# Changing a nanobody against a Methanosarcina cell surface protein

The starting design is a 124-residue nanobody (VHH) modelled against the strands and loops of a Methanosarcina cell surface protein, possibly a single domain of it. All structures and binding effects here are computed, not measured.

Target: MGDSDTRNRKYPFGDNGTEIEASGTVTKPENGFVNVDGAEYFWLTGSYTGNSSSVTINVLGYADENDNGDVIRTMTLGTGATSGKMIVEGGLPFVKIEGFNGDTVNPATLKVVLNIVR

Starting nanobody: QVQLQESGGGLVQAGGSLRLSCTVSGRIRSTEDIGWFRQAAGKGREFVAAMYLLTGITYHTDSVKGRFTISKDSAKNTMYLQMNSLKPEDTAVYYCAHRSRDGSLRKLEDVSNWGQGTQVTVSS

Co-folded model of the target and the binder:
């Protein structure tokens, strides 16, 4: 999580992003969840730096701490558009955000901002 | 409790082809990787090829580039490794491997589950 977190604005990959190795996956937060219980929706803004050809961002939704989680939204960034945003509508109270770097050689530094609308 | 069952190993002459199968049972999310490692006699396990299941993006070690192709049949919950232009140095036990945690299936320590292995022997 980021040092600039507030109740309704979260930086699960930190304020300055997190590096994802070539062909690697990083899921945040490492421990616990982003609590979106009671939100109507949240905006997810993703951006990456580095020479990766693609980064896939998945929103994993969880009903409770024992849930395995399901992908509820996906966005892929790449050459042409290394940033993007999407709305994730409510339903599940807990989320994690997962980044997959699809480039086989180059790392990517992924930044994610969640803006929760309650 | 993901279980992986390999099949399709055997003896083949250099230059030949072989297709390995890995049947997957248990719960796997589409954001996980399935792939293949191999272990030659007296050596450590090394990464061969893998697929990120959600997007189908594949990645492989350089020594098999252009010769091996990983694919899946989602209806059968089966991953395949098509091995062409086989060389004696490809002789090894081939293991199906699954990653469910952060990291990359390129790294041995990031593997969450292993199959039992299937022997591939390439004679000259």
């Amino acid at each position: 999580m980021g040092d600039s977190d507030t109740r309704n604005r979260k930086y699960p990959f930190g304020d300055n992003g997190t590096e994802i190795e070539a062909s690697g996956t990083v899921t945040k937060p490492e421990n616990g969840f982003v609590n979106v219980d009671g939100a109507e929706y949240f905006w997810l803004t993703g951006s990456y730096t580095g020479n990766s050809s693609s980064v896939t961002i998945n929103v994993l939704g969880y009903a409770d701490e024992n849930d395995n989680g399901d992908v509820i939204r996906t966005m892929t960034l790449g050459t042409g558009a290394t940033s993007g945003k999407m709305i994730v509508e409510g339903g599940l109270p807990f989320v994690k955000i997962e980044g997959f770097n699809g480039d086989t050689v180059n790392p990517a530094t992924l930044k994610v901002v969640l803006n929760i609308v309650r | 409790q993901v279980q992986l069952q390999e099949s399709g190993g055997g003896l083949v002459q250099a230059g030949g082809s072989l297709r390995l199968s890995c049947t997957v049972s248990g719960r796997i999310r589409s954001t996980e990787d399935i792939g293949w490692f191999r272990q030659a006699a007296g050596k450590g396990r090394e990464f061969v090829a893998a697929m990120y299941l959600l997007t189908g993006i594949t990645y492989h070690t350089d020594s098999v580039k252009g010769r091996f192709t990983i694919s899946k049949d989602s209806a059968k919950n089966t991953m395949y490794l098509q091995m062409n232009s086989l060389k004696p140095e490809d002789t090894a036990v081939y293991y199906c491997a699954h990653r469910s945690r952060d990291g990359s299936l390129r790294k041995l320590e990031d593997v969450s589950n292993w199959g039992q292995g299937t022997q591939v022997t390439v004679s000259s």

Numbering is sequential along each chain, with no antibody scheme. The binder's CDR3 runs along target residues E21 to T27, while CDR1 and CDR2 meet target N58, E98 and F100. Binder K107 forms a salt bridge with target E21.

## Step 1: L54->E

Binder L54, in CDR2, only grazes target T56, N58 and T74. With glutamate there, predicted binding is sharply reduced, and the change is dropped. The variant has no reliable pose, but placing a charge in a partly sheltered spot may be costly.

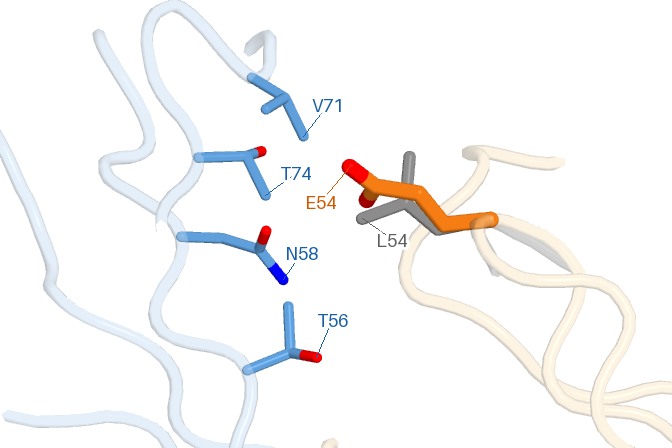
L54->E laid onto the earlier pose, with the old side chain gray, the new one orange and target T56, N58, V71 and T74 blue. The close-ups each come from a single predicted structure, whose polar contacts are dashed; some don't hold up in repeat predictions, and the text doesn't count them.

## Step 2: D102->L

Binder D102, in CDR3, rests against target T25, V26 and T27, hydrogen bonding to both the side chain and backbone of T27. Computed binding goes far down, so aspartate stays. No dependable pose emerges; a likely cause is that leucine's side chain cannot hydrogen bond.

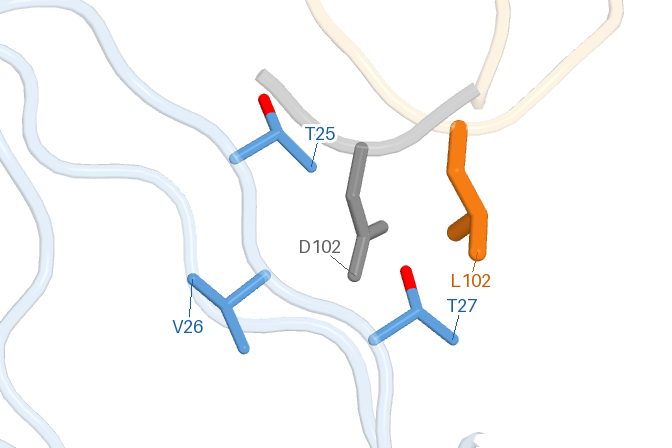
D102->L beside target T25, V26 and T27.

## Step 3: S30->K + Y59->L

Binder S30, in CDR1, brushes target V71, and Y59, in CDR2, leans on target S23. The pair is predicted to impair binding and is set aside. The pose is uncertain, and this step cannot separate the two effects.

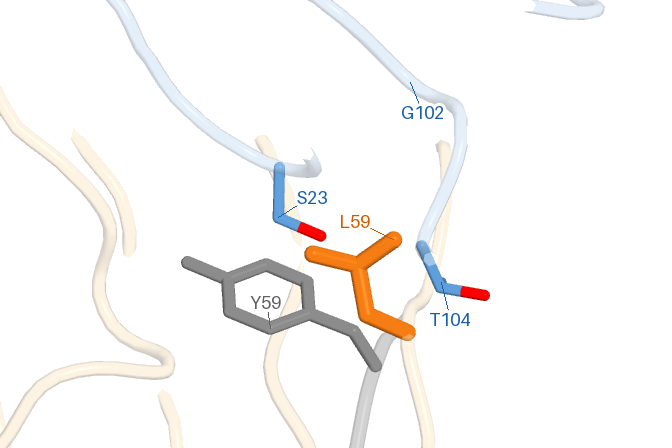
Y59->L near target S23, G102 and T104.

## Step 4: Y52->L

Binder Y52, in CDR2, hydrogen bonds to target N58 and E98 and packs against F100. Predicted affinity is much lower, and tyrosine is retained. There is no trustworthy pose, but leucine lacks both the hydroxyl and the ring that plausibly suit this mixed polar and aromatic patch.

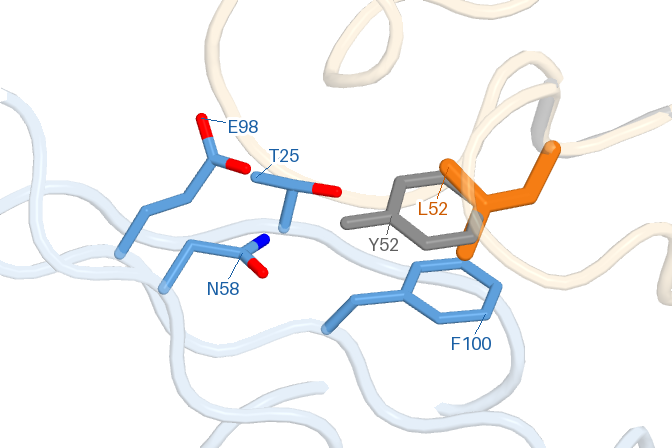
Y52->L laid onto the earlier pose, with target T25, N58, E98 and F100.

## Step 5: Y52->G + Y59->S

This step removes two CDR2 rings, the one at target N58, E98 and F100 and the one on target S23. Computed binding goes down steeply, and neither change is kept. The pose is unresolved. Such small residues probably leave gaps, though either could be responsible.

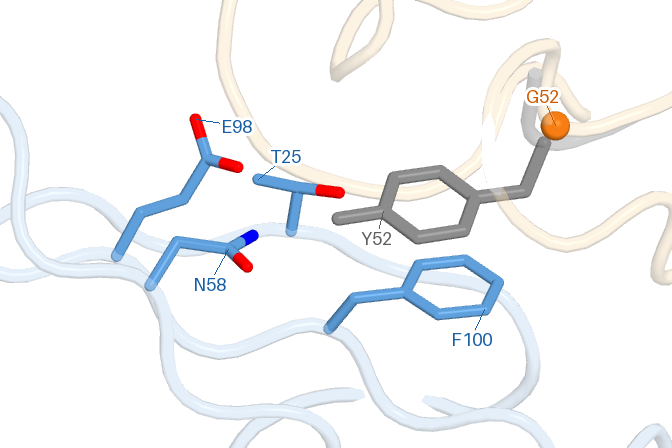
Y52->G laid onto the earlier pose, with target T25, N58, E98 and F100.

## Step 6: R27->N + R29->V + Y59->I + G103->Y

In CDR1, binder R27 skims target N68, and R29 skims L60, Y62, N68 and G69. Binder Y59 contacts target S23, while G103 in CDR3 makes a backbone-to-backbone hydrogen bond with target T25. Predicted binding is greatly reduced, and all four are discarded. No convincing pose results. Tyrosine might crowd the backbone pairing, but no single change can be blamed.

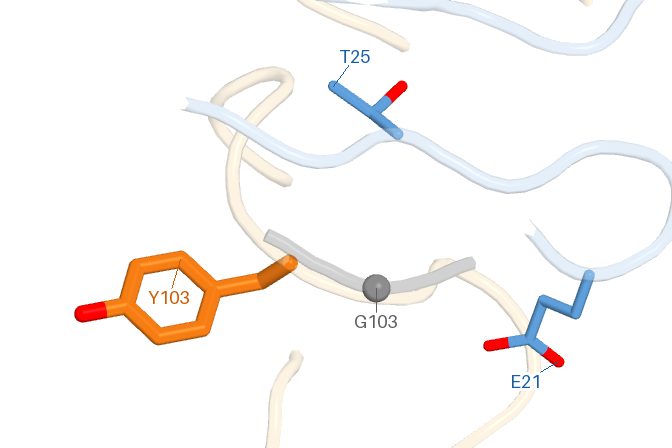
G103->Y laid onto the earlier pose, with target E21 and T25.

## Step 7: Y59->L

Now the binder tyrosine on target S23 becomes leucine with nothing else altered. This is predicted to impair binding severely, so the starting design remains the best design so far. The pose is again unreliable, but a branched side chain may cover this surface less well than a flat ring.

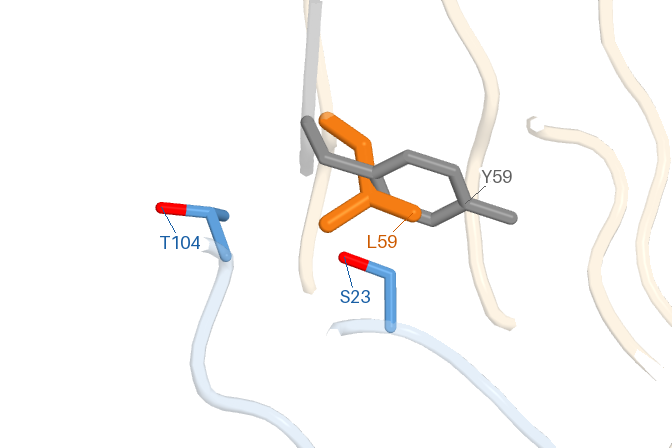
Y59->L near target S23 and T104.

## Step 8: S104->T

Binder S104, in CDR3, lies against target E21 and hydrogen bonds to the backbone of target S23. Predicted affinity is higher, making this the best design so far. Threonine keeps both contacts. Its extra methyl group may fit more snugly or favor an extended backbone alongside the target strand.

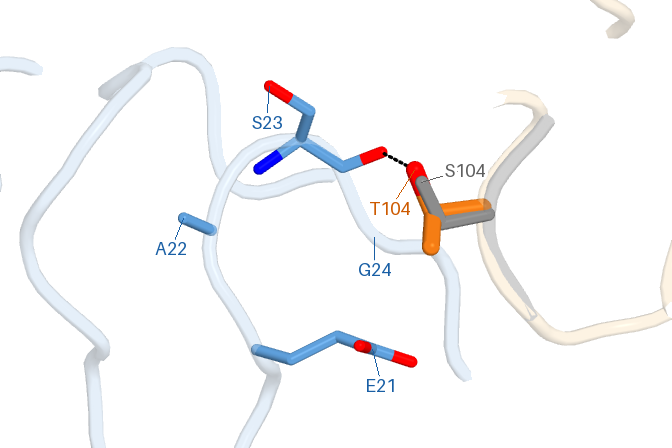
S104->T beside target E21, A22, S23 and G24.

## Step 9: Y59->W

Tryptophan offers a larger ring where binder Y59 meets target S23. Computed binding goes down heavily, and the change is not adopted. With no settled pose, contacts cannot explain why it fares poorly in this design.

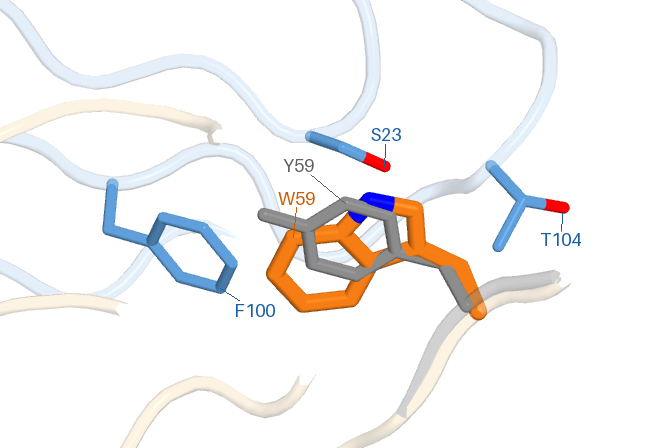
Y59->W laid onto the earlier pose, with target S23, F100 and T104.

## Step 10: D102->S

Serine replaces the binder aspartate that contacts target T25 through T27 and hydrogen bonds to T27. Predicted affinity is far lower, so D102 remains. The pose is unclear, but the shorter, neutral side chain may give up contacts that this design relies on.

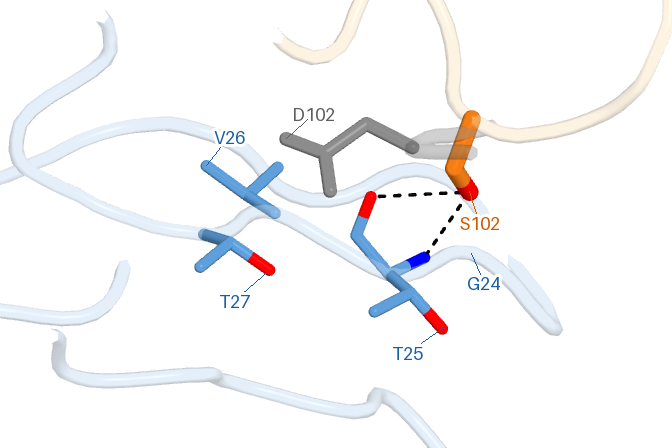
D102->S beside target G24, T25, V26 and T27.

## Step 11: Y59->W + D102->S

The previous two changes are combined, altering the binder's contacts with target S23 and T25 through T27. Predicted binding is strongly reduced, and the pair is left behind. No credible pose appears, and neither change seems to compensate for the other.

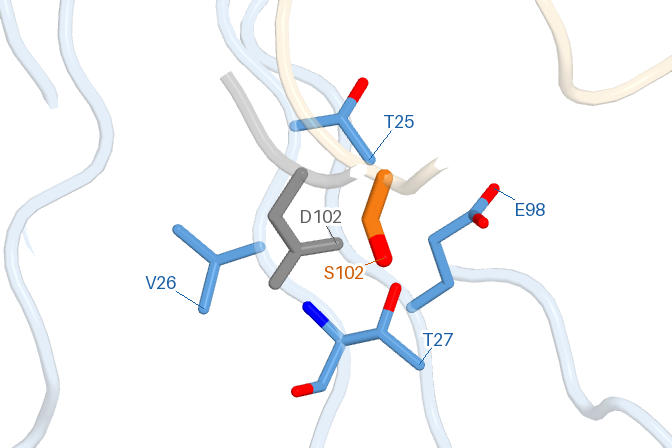
D102->S laid onto the earlier pose, with target T25, V26, T27 and E98.

## Step 12: Y59->F

Phenylalanine removes only the hydroxyl from the binder ring on target S23. Computed binding goes up, and F59 joins T104 in the best design so far. The ring still sits on S23. The hydroxyl had no evident hydrogen bond to the target, so removing it may spare the cost of burying a polar group.

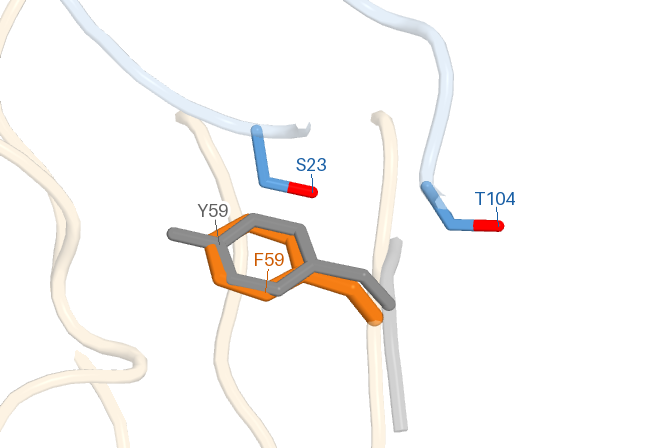
Y59->F near target S23 and T104.

## Step 13: T104->S

Binder T104, which contacts target E21 and bonds to the S23 backbone, reverts to serine. Predicted binding is reduced, so threonine stays. Serine keeps the hydrogen bond but loses the packing against E21. Elsewhere, binder R99 stops packing against target T25, while binder I57 settles onto target F100. The methyl group seems to help seat CDR3.

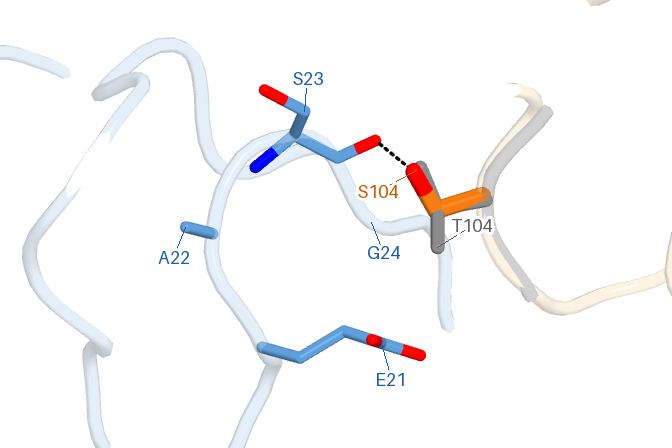
T104->S beside target E21, A22, S23 and G24.

## Step 14: S30->L + I57->F + D102->S + D110->G

Binder S30 brushes target V71, and I57 in CDR2 now has only light contact with target S54, F100 and G102. In CDR3, binder D102 holds target T25 through T27, and D110 sits near the like-charged target E21. Together the changes are predicted to improve binding, and all four carry forward.

Binder F57 spreads across target F100, G102, D103 and T104. Binder S102 keeps only the hydrogen bond to the target T27 backbone, and L30 and G110 make no lasting contact. Broader packing and relief of charge repulsion could offset what serine gives up, but no change is isolated.

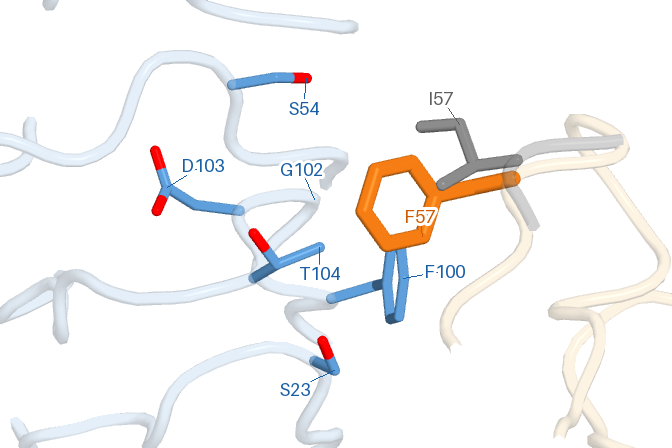
I57->F with target S23, S54, F100, G102, D103 and T104.

## Step 15: L30->S + F59->W

Binder L30 has no stable target contact, and F59 rests on target S23. Predicted binding is improved, and both changes are kept. Binder S30 again brushes target V71, while W59 reaches target F100 as well as S23. That extra packing may help, though the credit cannot be divided.

The poorly faring variant of step 11 also had W59 and S102. It differs from this one only at binder positions 57 and 110, which suggests that F57, G110 or both make that pair workable.

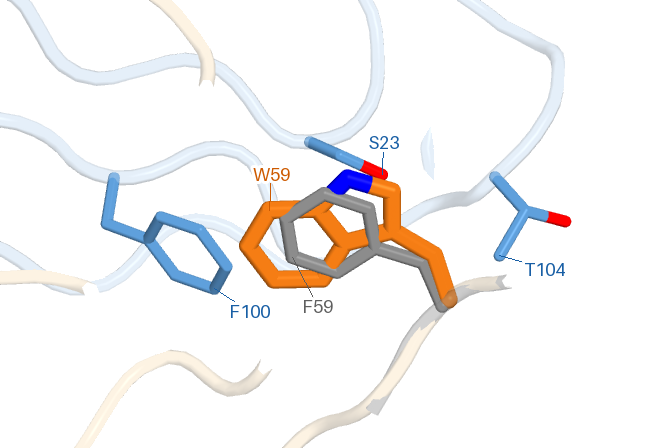
F59->W with target S23, F100 and T104.

## The resulting design

Step 15 gives the best design overall, carrying I57->F + Y59->W + D102->S + S104->T + D110->G. Its predicted affinity is much higher than at the start, and its interface is modelled with confidence.

Final nanobody: QVQLQESGGGLVQAGGSLRLSCTVSGRIRSTEDIGWFRQAAGKGREFVAAMYLLTGFTWHTDSVKGRFTISKDSAKNTMYLQMNSLKPEDTAVYYCAHRSRSGTLRKLEGVSNWGQGTQVTVSS

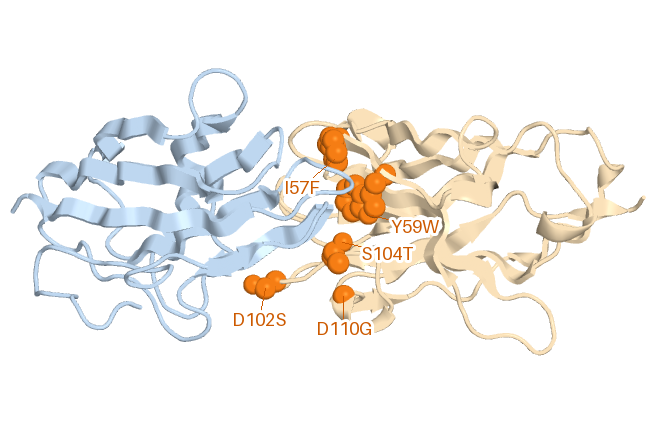
The final complex, with the target pale blue, the binder pale orange and side chains that differ from the start as orange spheres.

## What this target wants from a binder

The predictions favor aromatic side chains around target F100: binder Y52, which also hydrogen bonds to target N58, with F57 and W59 alongside. At binder position 59, phenylalanine improves predicted binding by itself, whereas tryptophan fares well only with other changes.

Along target E21 to T27, they favor small, hydrogen-bonding CDR3 residues. Binder G103 pairs with the target T25 backbone, threonine beats serine at 104, and 102 suits aspartate, or serine in the final context. Basic residues complete the modelled interface: binder K107 pairs with target E21, R27 with target D70, and R99 bonds to target T25.

The predictions disfavor leucine at binder positions 52, 59 and 102, and glutamate at 54. An acidic residue near target E21 may also be worth avoiding, although its removal was never tested alone.